Student: The target is PqqA binding protein from Pseudomonadota: MGTERCNCIKVRGRVLTALTLQSIPRVSPGFRLQYEPAQECHVLLYPEGMVKLNQTAGEILSRCDGQRSVNEVVAELEQAFSTTGLETDVMAFMTLAKEQLWLSWE

The starting binder is a nanobody, numbered sequentially rather than by an antibody scheme: QVQLVESGGGLVQPGGSLRLSCVASGFTKNPDIRIYMGWFRQAPGKEREGLSLISIDPGGDTSYSDSVKGRFTISRDNAKNTVYLQMNSLKPEDTAVYYCVAKLLSPWFEHDYWGQGTQVTVSS

Predicted complex (target, then binder):
Amino acid sequence: MGTERCNCIKVRGRVLTALTLQSIPRVSPGFRLQYEPAQECHVLLYPEGMVKLNQTAGEILSRCDGQRSVNEVVAELEQAFSTTGLETDVMAFMTLAKEQLWLSWE
Amino acid sequence: QVQLVESGGGLVQPGGSLRLSCVASGFTKNPDIRIYMGWFRQAPGKEREGLSLISIDPGGDTSYSDSVKGRFTISRDNAKNTVYLQMNSLKPEDTAVYYCVAKLLSPWFEHDYWGQGTQVTVSS
Repeated sequence: MGTERCNCIKVRGRVLTALTLQSIPRVSPGFRLQYEPAQECHVLLYPEGMVKLNQTAGEILSRCDGQRSVNEVVAELEQAFSTTGLETDVMAFMTLAKEQLWLSWE
Repeated sequence: QVQLVESGGGLVQPGGSLRLSCVASGFTKNPDIRIYMGWFRQAPGKEREGLSLISIDPGGDTSYSDSVKGRFTISRDNAKNTVYLQMNSLKPEDTAVYYCVAKLLSPWFEHDYWGQGTQVTVSS
């Protein structure tokens, strides 16, 4: 079991892959976001499985279409939920989603 | 990208023992994700039944269903990303396909990864 592949990922933590407010996130190819009425939640589908998302995660991913910056996604969610201060939570989720290979950005 | 590979299934006589293994790979460490691993089984014509879970976090907390408590023991090898199910005093009703599962939980999602399953048959 080689460890060199994991080191490459960490060594390559370059600025272009770091999440910023100007990043433009997109749900990765091979995953499809879908609302499942029977389960009353969004799911993220891929050939080998399904991820069950909470409401917040589903709303975030539904706006990650490659045409909105992170800042725009945060602003839309704050308006949609009539709240402020979502930046930290949204970016934490996006970082986690990138690690899971669900999300990518330019 | 998480992969689970089971081994150790087979044919065994009533009263016998088997030890199942599940090797996991592809986990990404994240402080917001808790990981549990364990075993489920499904007999023909029955619903899938949870048997045992073990926390992969420090501490190694375990749980068992009433149907296997006292006969089955879950354990892990920290260095090998492997969990084991020691099955003793096997009965014909233990005949099933046994699945390794990894359960990833966070505030935002839950996601189960399943192995392909390994057949356990208890009969004369």

Where do they meet?

Tutor: Mostly at the binder's CDR3 loop, which lies against nonpolar residues on the target's helices and strands and forms backbone hydrogen bonds with target Lys52 and Asn54. From CDR1, Asn30 hydrogen-bonds to target Glu99. All structures, and all gains or losses in binding, are computed rather than measured.

Student: How do K29V and F109Y compare with the start?

Tutor: Lys29 in CDR1 has no steady contact, while Phe109 in CDR3 rests on target Val51, Leu53, Leu96 and Trp102. This candidate probably underperforms the start, and has no reliable pose. Tyrosine's hydroxyl may suit that greasy patch poorly, though the two mutations cannot be separated.

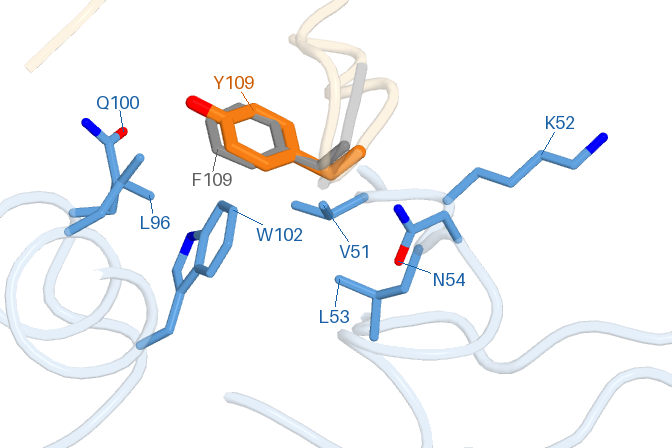
F109Y near target Val51, Leu53, Leu96 and Trp102, with the old side chain gray, the new one orange and target residues blue. Only one of the repeated predictions is pictured each time, with dashes for its possible hydrogen bonds; the text counts only contacts that most of the models share.

Student: What do W108F and F109S do to binding strength?

Tutor: Beside Phe109, binder Trp108 contacts target Ala57, Ala92, Phe93 and Leu96, and pairs backbones with Asn54. Predicted binding strength decreases, and the placement becomes uncertain. Shrinking both aromatic residues plausibly removes too much nonpolar surface.

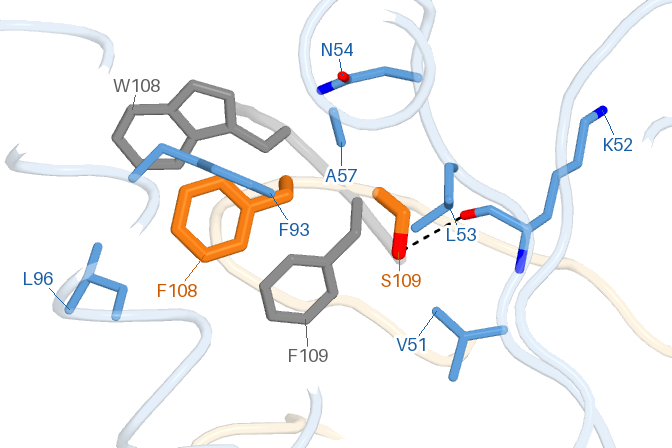
W108F and F109S near target Val51, Ala57, Phe93 and Leu96.

Student: Is the candidate with T28E and F109V worse at binding?

Tutor: Thr28 in CDR1 only grazes target Glu99 and Gln100, while binder Phe109 covers the nonpolar patch. Yes, it is predicted to be worse, with no dependable pose. Valine is hydrophobic but may lack the reach.

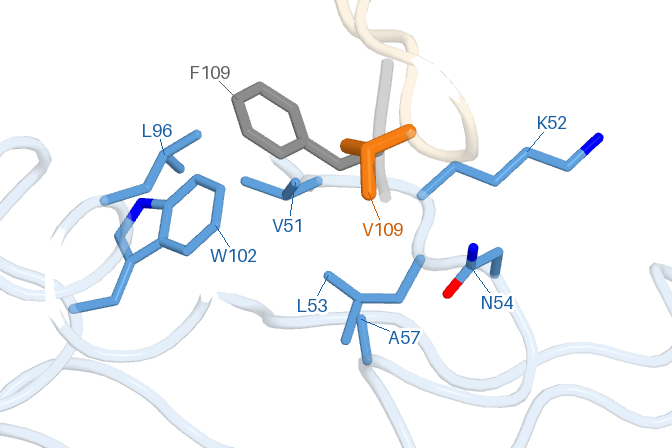
F109V overlaid on the earlier pose, near target Val51, Leu96 and Trp102.

Student: How do L104T and F109P fare?

Tutor: Leu104 in CDR3 brushes target Gln100, and binder Phe109 sits as before. They probably underperform the start. No clear pose emerges; proline might distort the loop's backbone as well as removing the aromatic ring.

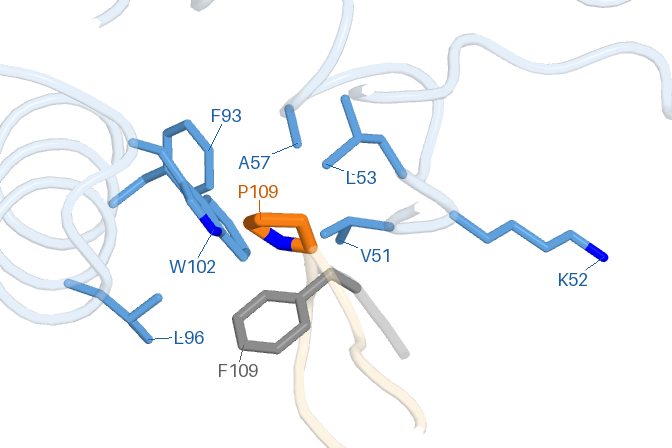
F109P overlaid on the earlier pose, near target Val51, Leu53 and Trp102.

Student: What is the impact of W108F, H111V and D112N?

Tutor: In CDR3, Trp108 lies against the target's helices, His111 touches target Val51 and hydrogen-bonds to Tyr46, and binder Asp112 has no steady partner. Predicted binding strength increases, making this the current lead. Phe108 keeps the backbone bond and contacts with target Ala57, Phe93 and Leu96. Binder Val111 meets target Val51 and Trp102, while binder Asn112 skims target Tyr46. In CDR1, Thr28 and Asp32 gain contacts with target Glu99 and Leu96, respectively. The nonpolar fit may be better, but no single mutation can take the credit.

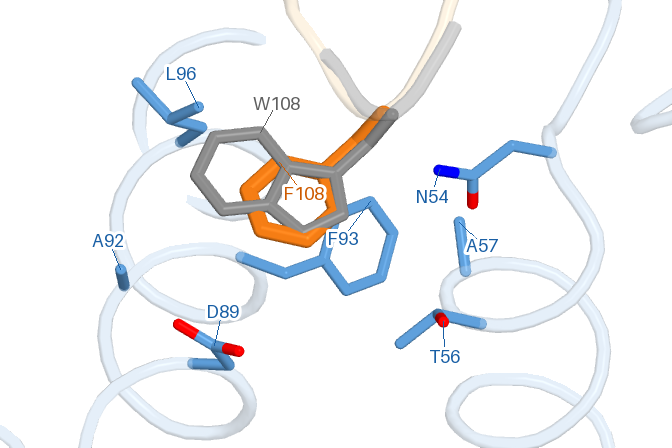
W108F near target Asn54, Ala57, Phe93 and Leu96.

Student: Do F109P, E110D and Y113W make that lead worse?

Tutor: Phe109 contacts target Val51, Leu96 and Trp102, binder Glu110 pairs backbones with target Lys52, and binder Tyr113 grazes target Tyr46, Gln100 and Trp102. Yes, the prediction is far worse, with the pose unresolved. Proline could disturb the neighbouring backbone pairing.

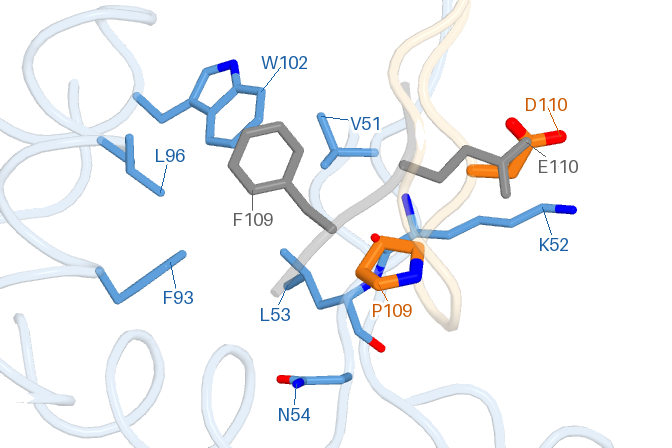
F109P and E110D overlaid on the earlier pose, near target Val51, Lys52 and Trp102.

Student: How do F109N and Y113N compare with the current lead?

Tutor: Both old rings reach target Trp102, Tyr113 only lightly. The candidate probably underperforms by a wide margin and cannot be placed reliably. Small polar amides are likely poor substitutes on this hydrophobic surface.

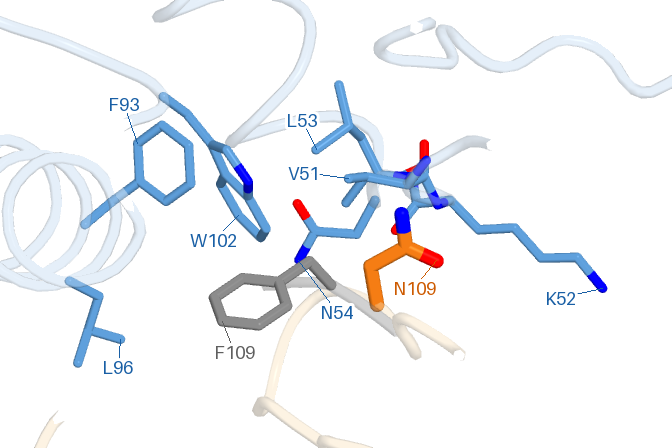
F109N overlaid on the earlier pose, near target Val51, Leu96 and Trp102.

Student: What does S106R do?

Tutor: Ser106 in CDR3 just brushes target Leu96. Predicted binding strength falls sharply, leaving no trustworthy pose. Arginine may be too bulky, but that faint contact does not explain the loss.

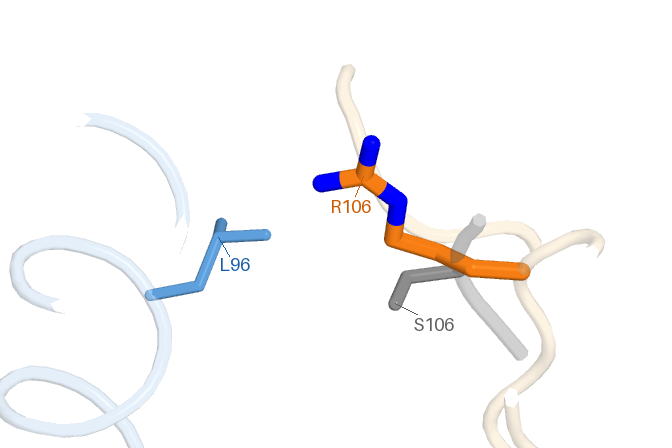
S106R overlaid on the earlier pose, near target Leu96.

Student: Is F108K worse at binding?

Tutor: Phe108 lies on target Ala57, Phe93 and Leu96. Yes, it is predicted to be worse. Lysine forms a salt bridge with target Asp89 in a shifted pose. The binder's N-terminus reaches target Tyr46, but binder Pro107 loses its bond to target Asn54. The new contacts apparently do not repay the lost ones.

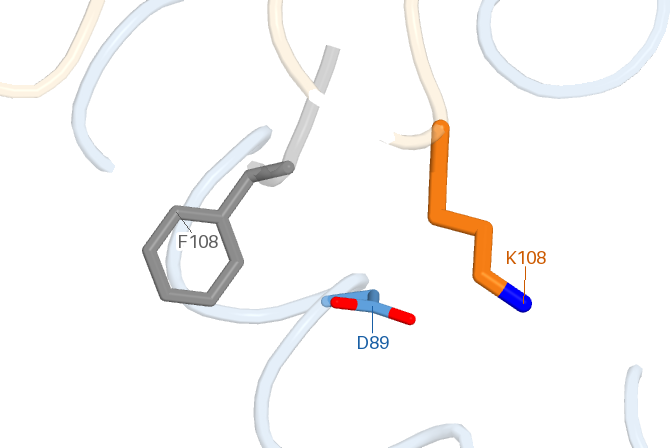
F108K near target Asp89, with the old binder overlaid on the new pose.

Student: How do N30F and F108Y fare?

Tutor: Asn30 touches target Leu96 and bonds to Glu99, while binder Phe108 sits against the helices. The pair probably underperforms by a lot. The pose shifts, putting Phe30 against target Glu99 and Gln100, and Tyr108 against target Asp89 and Ala92. Lost hydrogen bonds to target Glu99 and Asn54 may both contribute.

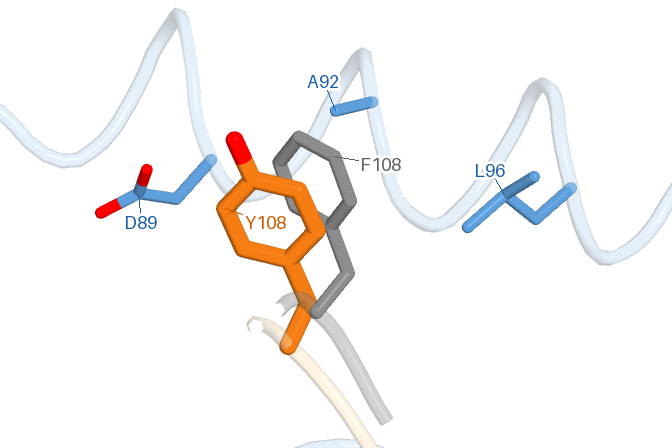
F108Y near target Asp89, Ala92 and Leu96, with the old binder overlaid on the new pose.

Student: What is the impact of V111F?

Tutor: Val111 rests on target Val51 and Trp102. Predicted binding strength decreases. Phenylalanine also reaches target Leu53, Leu96 and Gln100, but the binder moves, losing its Thr28 and Asp32 contacts and its Pro107 hydrogen bond. The larger ring seems to fit only at a cost elsewhere.

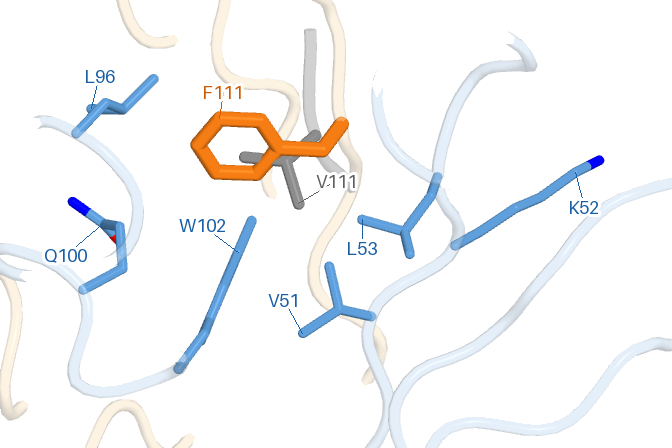
V111F near target Val51, Leu53 and Trp102, with the old binder overlaid on the new pose.

Student: Is F108L worse than the current lead?

Tutor: Phe108 pairs backbones with target Asn54 and contacts Ala57, Phe93 and Leu96. Yes, it is predicted to be far worse, without a settled pose. Leucine may not fill the ring's space in this loop.

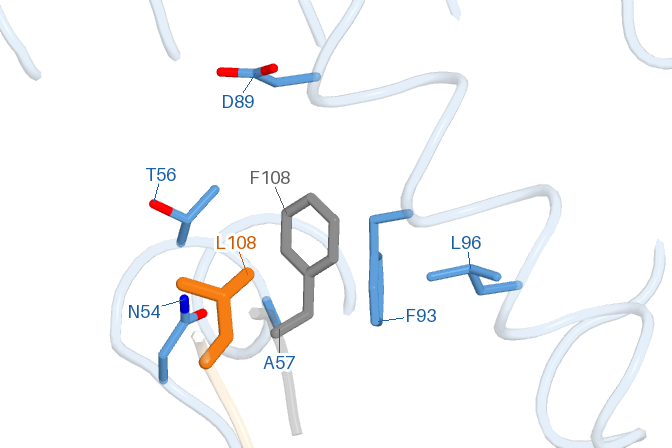
F108L overlaid on the earlier pose, near target Ala57, Phe93 and Leu96.

Student: How does F108E compare?

Tutor: It replaces the same ring against the helices, and probably underperforms greatly. The placement is uncertain, but a negative charge would likely be unwelcome among nonpolar residues and near target Asp89.

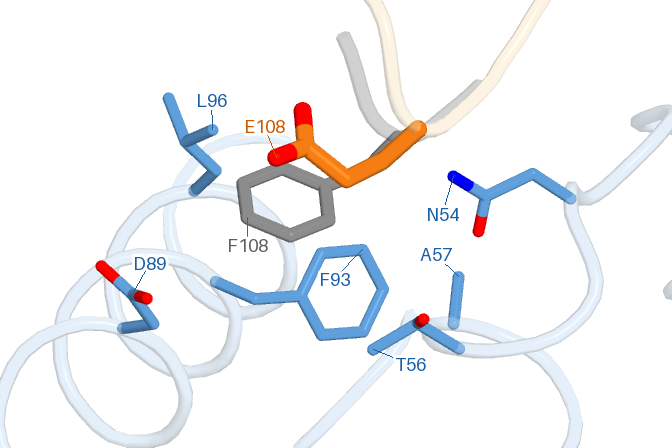
F108E near target Asp89, Phe93 and Leu96.

Student: What does P107R do to binding?

Tutor: Pro107 in CDR3 makes a backbone hydrogen bond to target Asn54. Predicted binding strength increases, and this becomes the current lead. Arginine keeps that bond and adds a salt bridge to target Asp89, although binder Thr28 loses its contact. Unlike F108K, it reaches the acid without sacrificing the ring at 108, which may explain the gain.

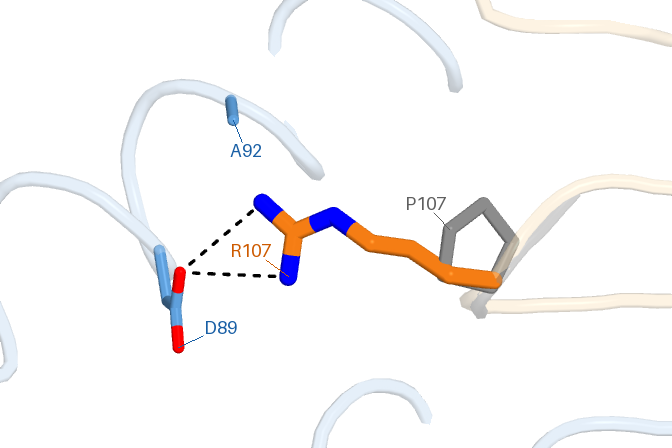
P107R near target Asp89 and Ala92.

Student: Is the candidate with F108L and F109M worse?

Tutor: Phe108 now contacts target Ala92, Phe93 and Leu96, and Phe109 contacts target Val51, Leu96 and Trp102. No, it is predicted to be better, and takes the lead. In a shifted pose, Leu108 meets target Asp89, Ala92 and Leu96, while Met109 meets target Phe93 and Trp102. Binder residues 107, 108 and 110 lose their earlier backbone bonds, but the N-terminus engages target Tyr46 and Glu48. Since F108L alone fares badly in the earlier lead, its effect seems to depend on its neighbours.

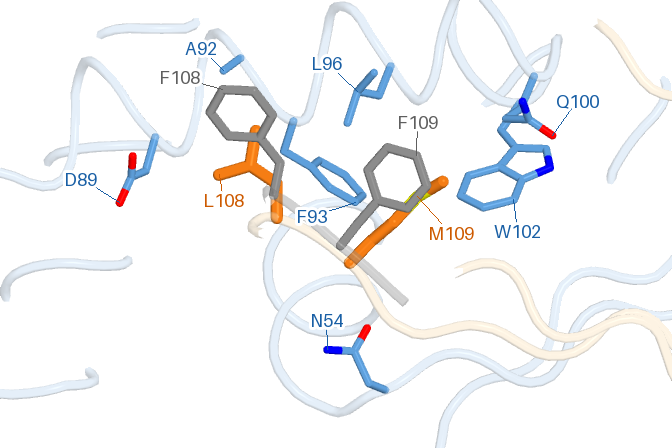
F108L and F109M near target Ala92, Phe93 and Trp102, with the old binder overlaid on the new pose.

Student: How do P58S, L108F and M109F fare?

Tutor: Pro58 in CDR2 has no steady contact, and Leu108 and Met109 sit as just described. This candidate probably underperforms the current lead. Ser58 finds no partner either. The earlier backbone bonds return and the N-terminal contacts go, suggesting that the shifted arrangement is preferable, though P58S could also matter.

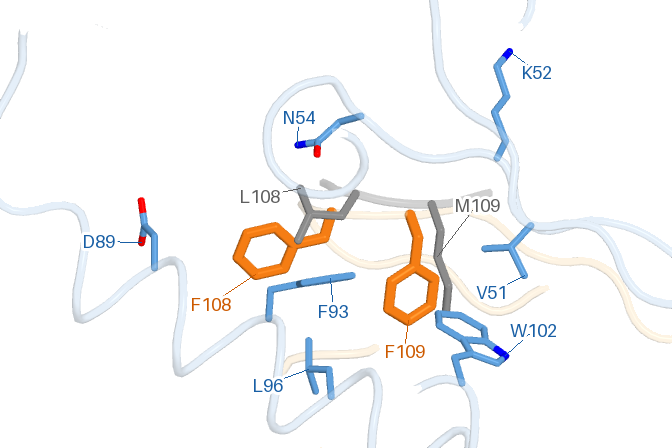
L108F and M109F near target Val51, Asn54 and Phe93, with the old binder overlaid on the new pose.

Student: What is the impact of L105T and N112E?

Tutor: Leu105 in CDR3 has no steady contact, while Asn112 now pairs backbones with target Lys52. Predicted binding strength increases, giving a new lead. Thr105 remains unengaged, and Glu112 keeps the pairing while also lying against that lysine. Their opposite charges may help, although no salt bridge is modelled.

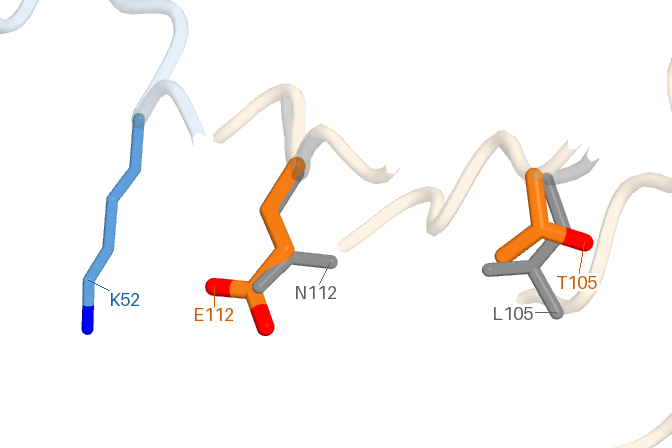
N112E and L105T, shown with target Lys52.

Student: Is E112N worse at binding?

Tutor: Glu112 has both the backbone bond and close packing with target Lys52. Yes, the prediction is far worse. Asparagine keeps only the bond. Because Thr105 stays, this isolates glutamate's contribution, plausibly its fit against the lysine.

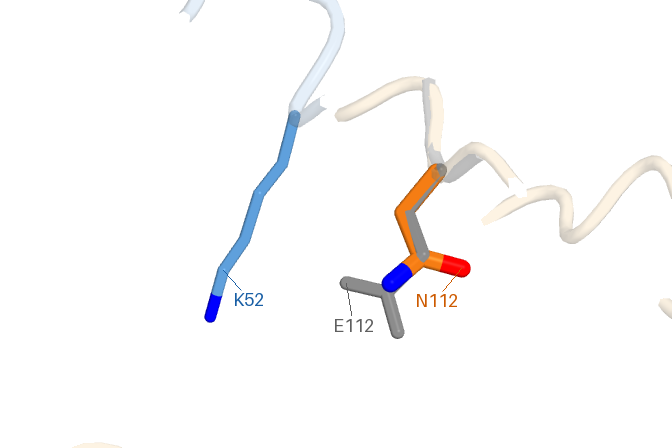
E112N near target Lys52.

Student: How do L104G, R107Y and Y113F compare with the current lead?

Tutor: Leu104 grazes target Gln100, and Arg107 bridges to target Asp89. Tyr113 now rests on target Tyr46, Val51 and Trp102, hydrogen-bonding to Gln100 and Trp102. The candidate probably underperforms by a large margin, with no reliable pose. Losing arginine's charge, losing the hydroxyl at 113 and loosening the loop with glycine could each contribute.

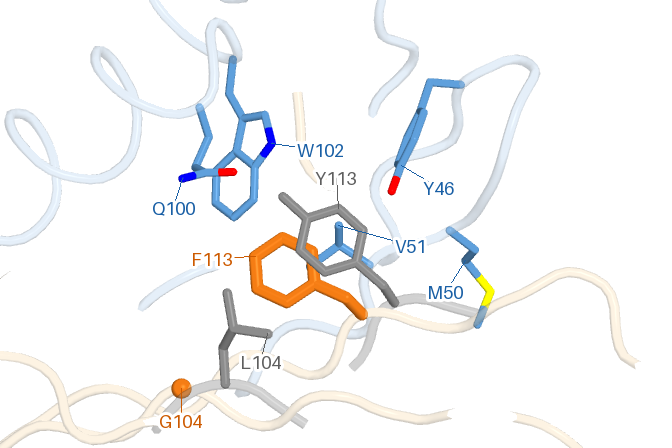
Y113F and L104G, shown with target Tyr46, Val51, Gln100 and Trp102.

Student: Which design is best overall?

Tutor: The one carrying L105T, P107R, W108L, F109M, H111V and D112E, predicted to bind far better than the start through a confidently modelled interface: QVQLVESGGGLVQPGGSLRLSCVASGFTKNPDIRIYMGWFRQAPGKEREGLSLISIDPGGDTSYSDSVKGRFTISRDNAKNTVYLQMNSLKPEDTAVYYCVAKLTSRLMEVEYWGQGTQVTVSS

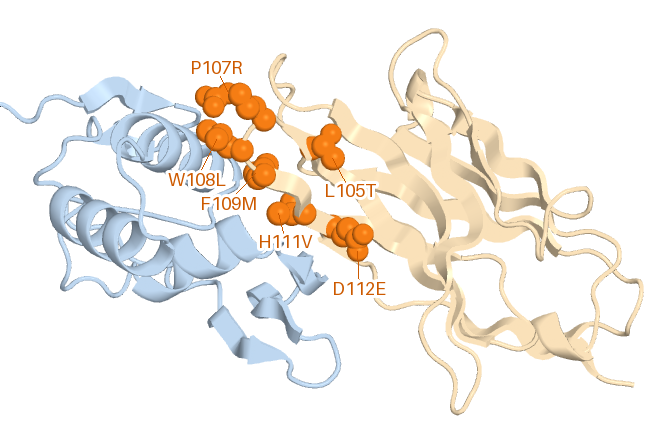
The final complex, with the target pale blue, the binder pale orange and side chains that differ from the start as orange spheres.

Student: What does this target want from a binder?

Tutor: The predictions favor a hydrophobic CDR3 centre, with Leu108 against target Ala92, Met109 against target Phe93, Leu96 and Trp102, and compact Val111 against target Val51, Leu53 and Trp102. Complementary charges flank it: Arg107 for target Asp89, and Glu112 for target Lys52. Binder Tyr113 supplies both a ring and hydrogen bonds.

Binder Glu110, Glu112 and Trp114 pair backbones with target Asn54, Lys52 and Met50, respectively, while the binder's N-terminus and Asn30 add support. The predictions disfavor charge at 108 and, in the earlier pose, arginine at 106, phenylalanine at 111 and combinations placing small, polar or proline residues at 109. They favor choosing 108 and 109 together, since the loop can sit on this target in more than one way.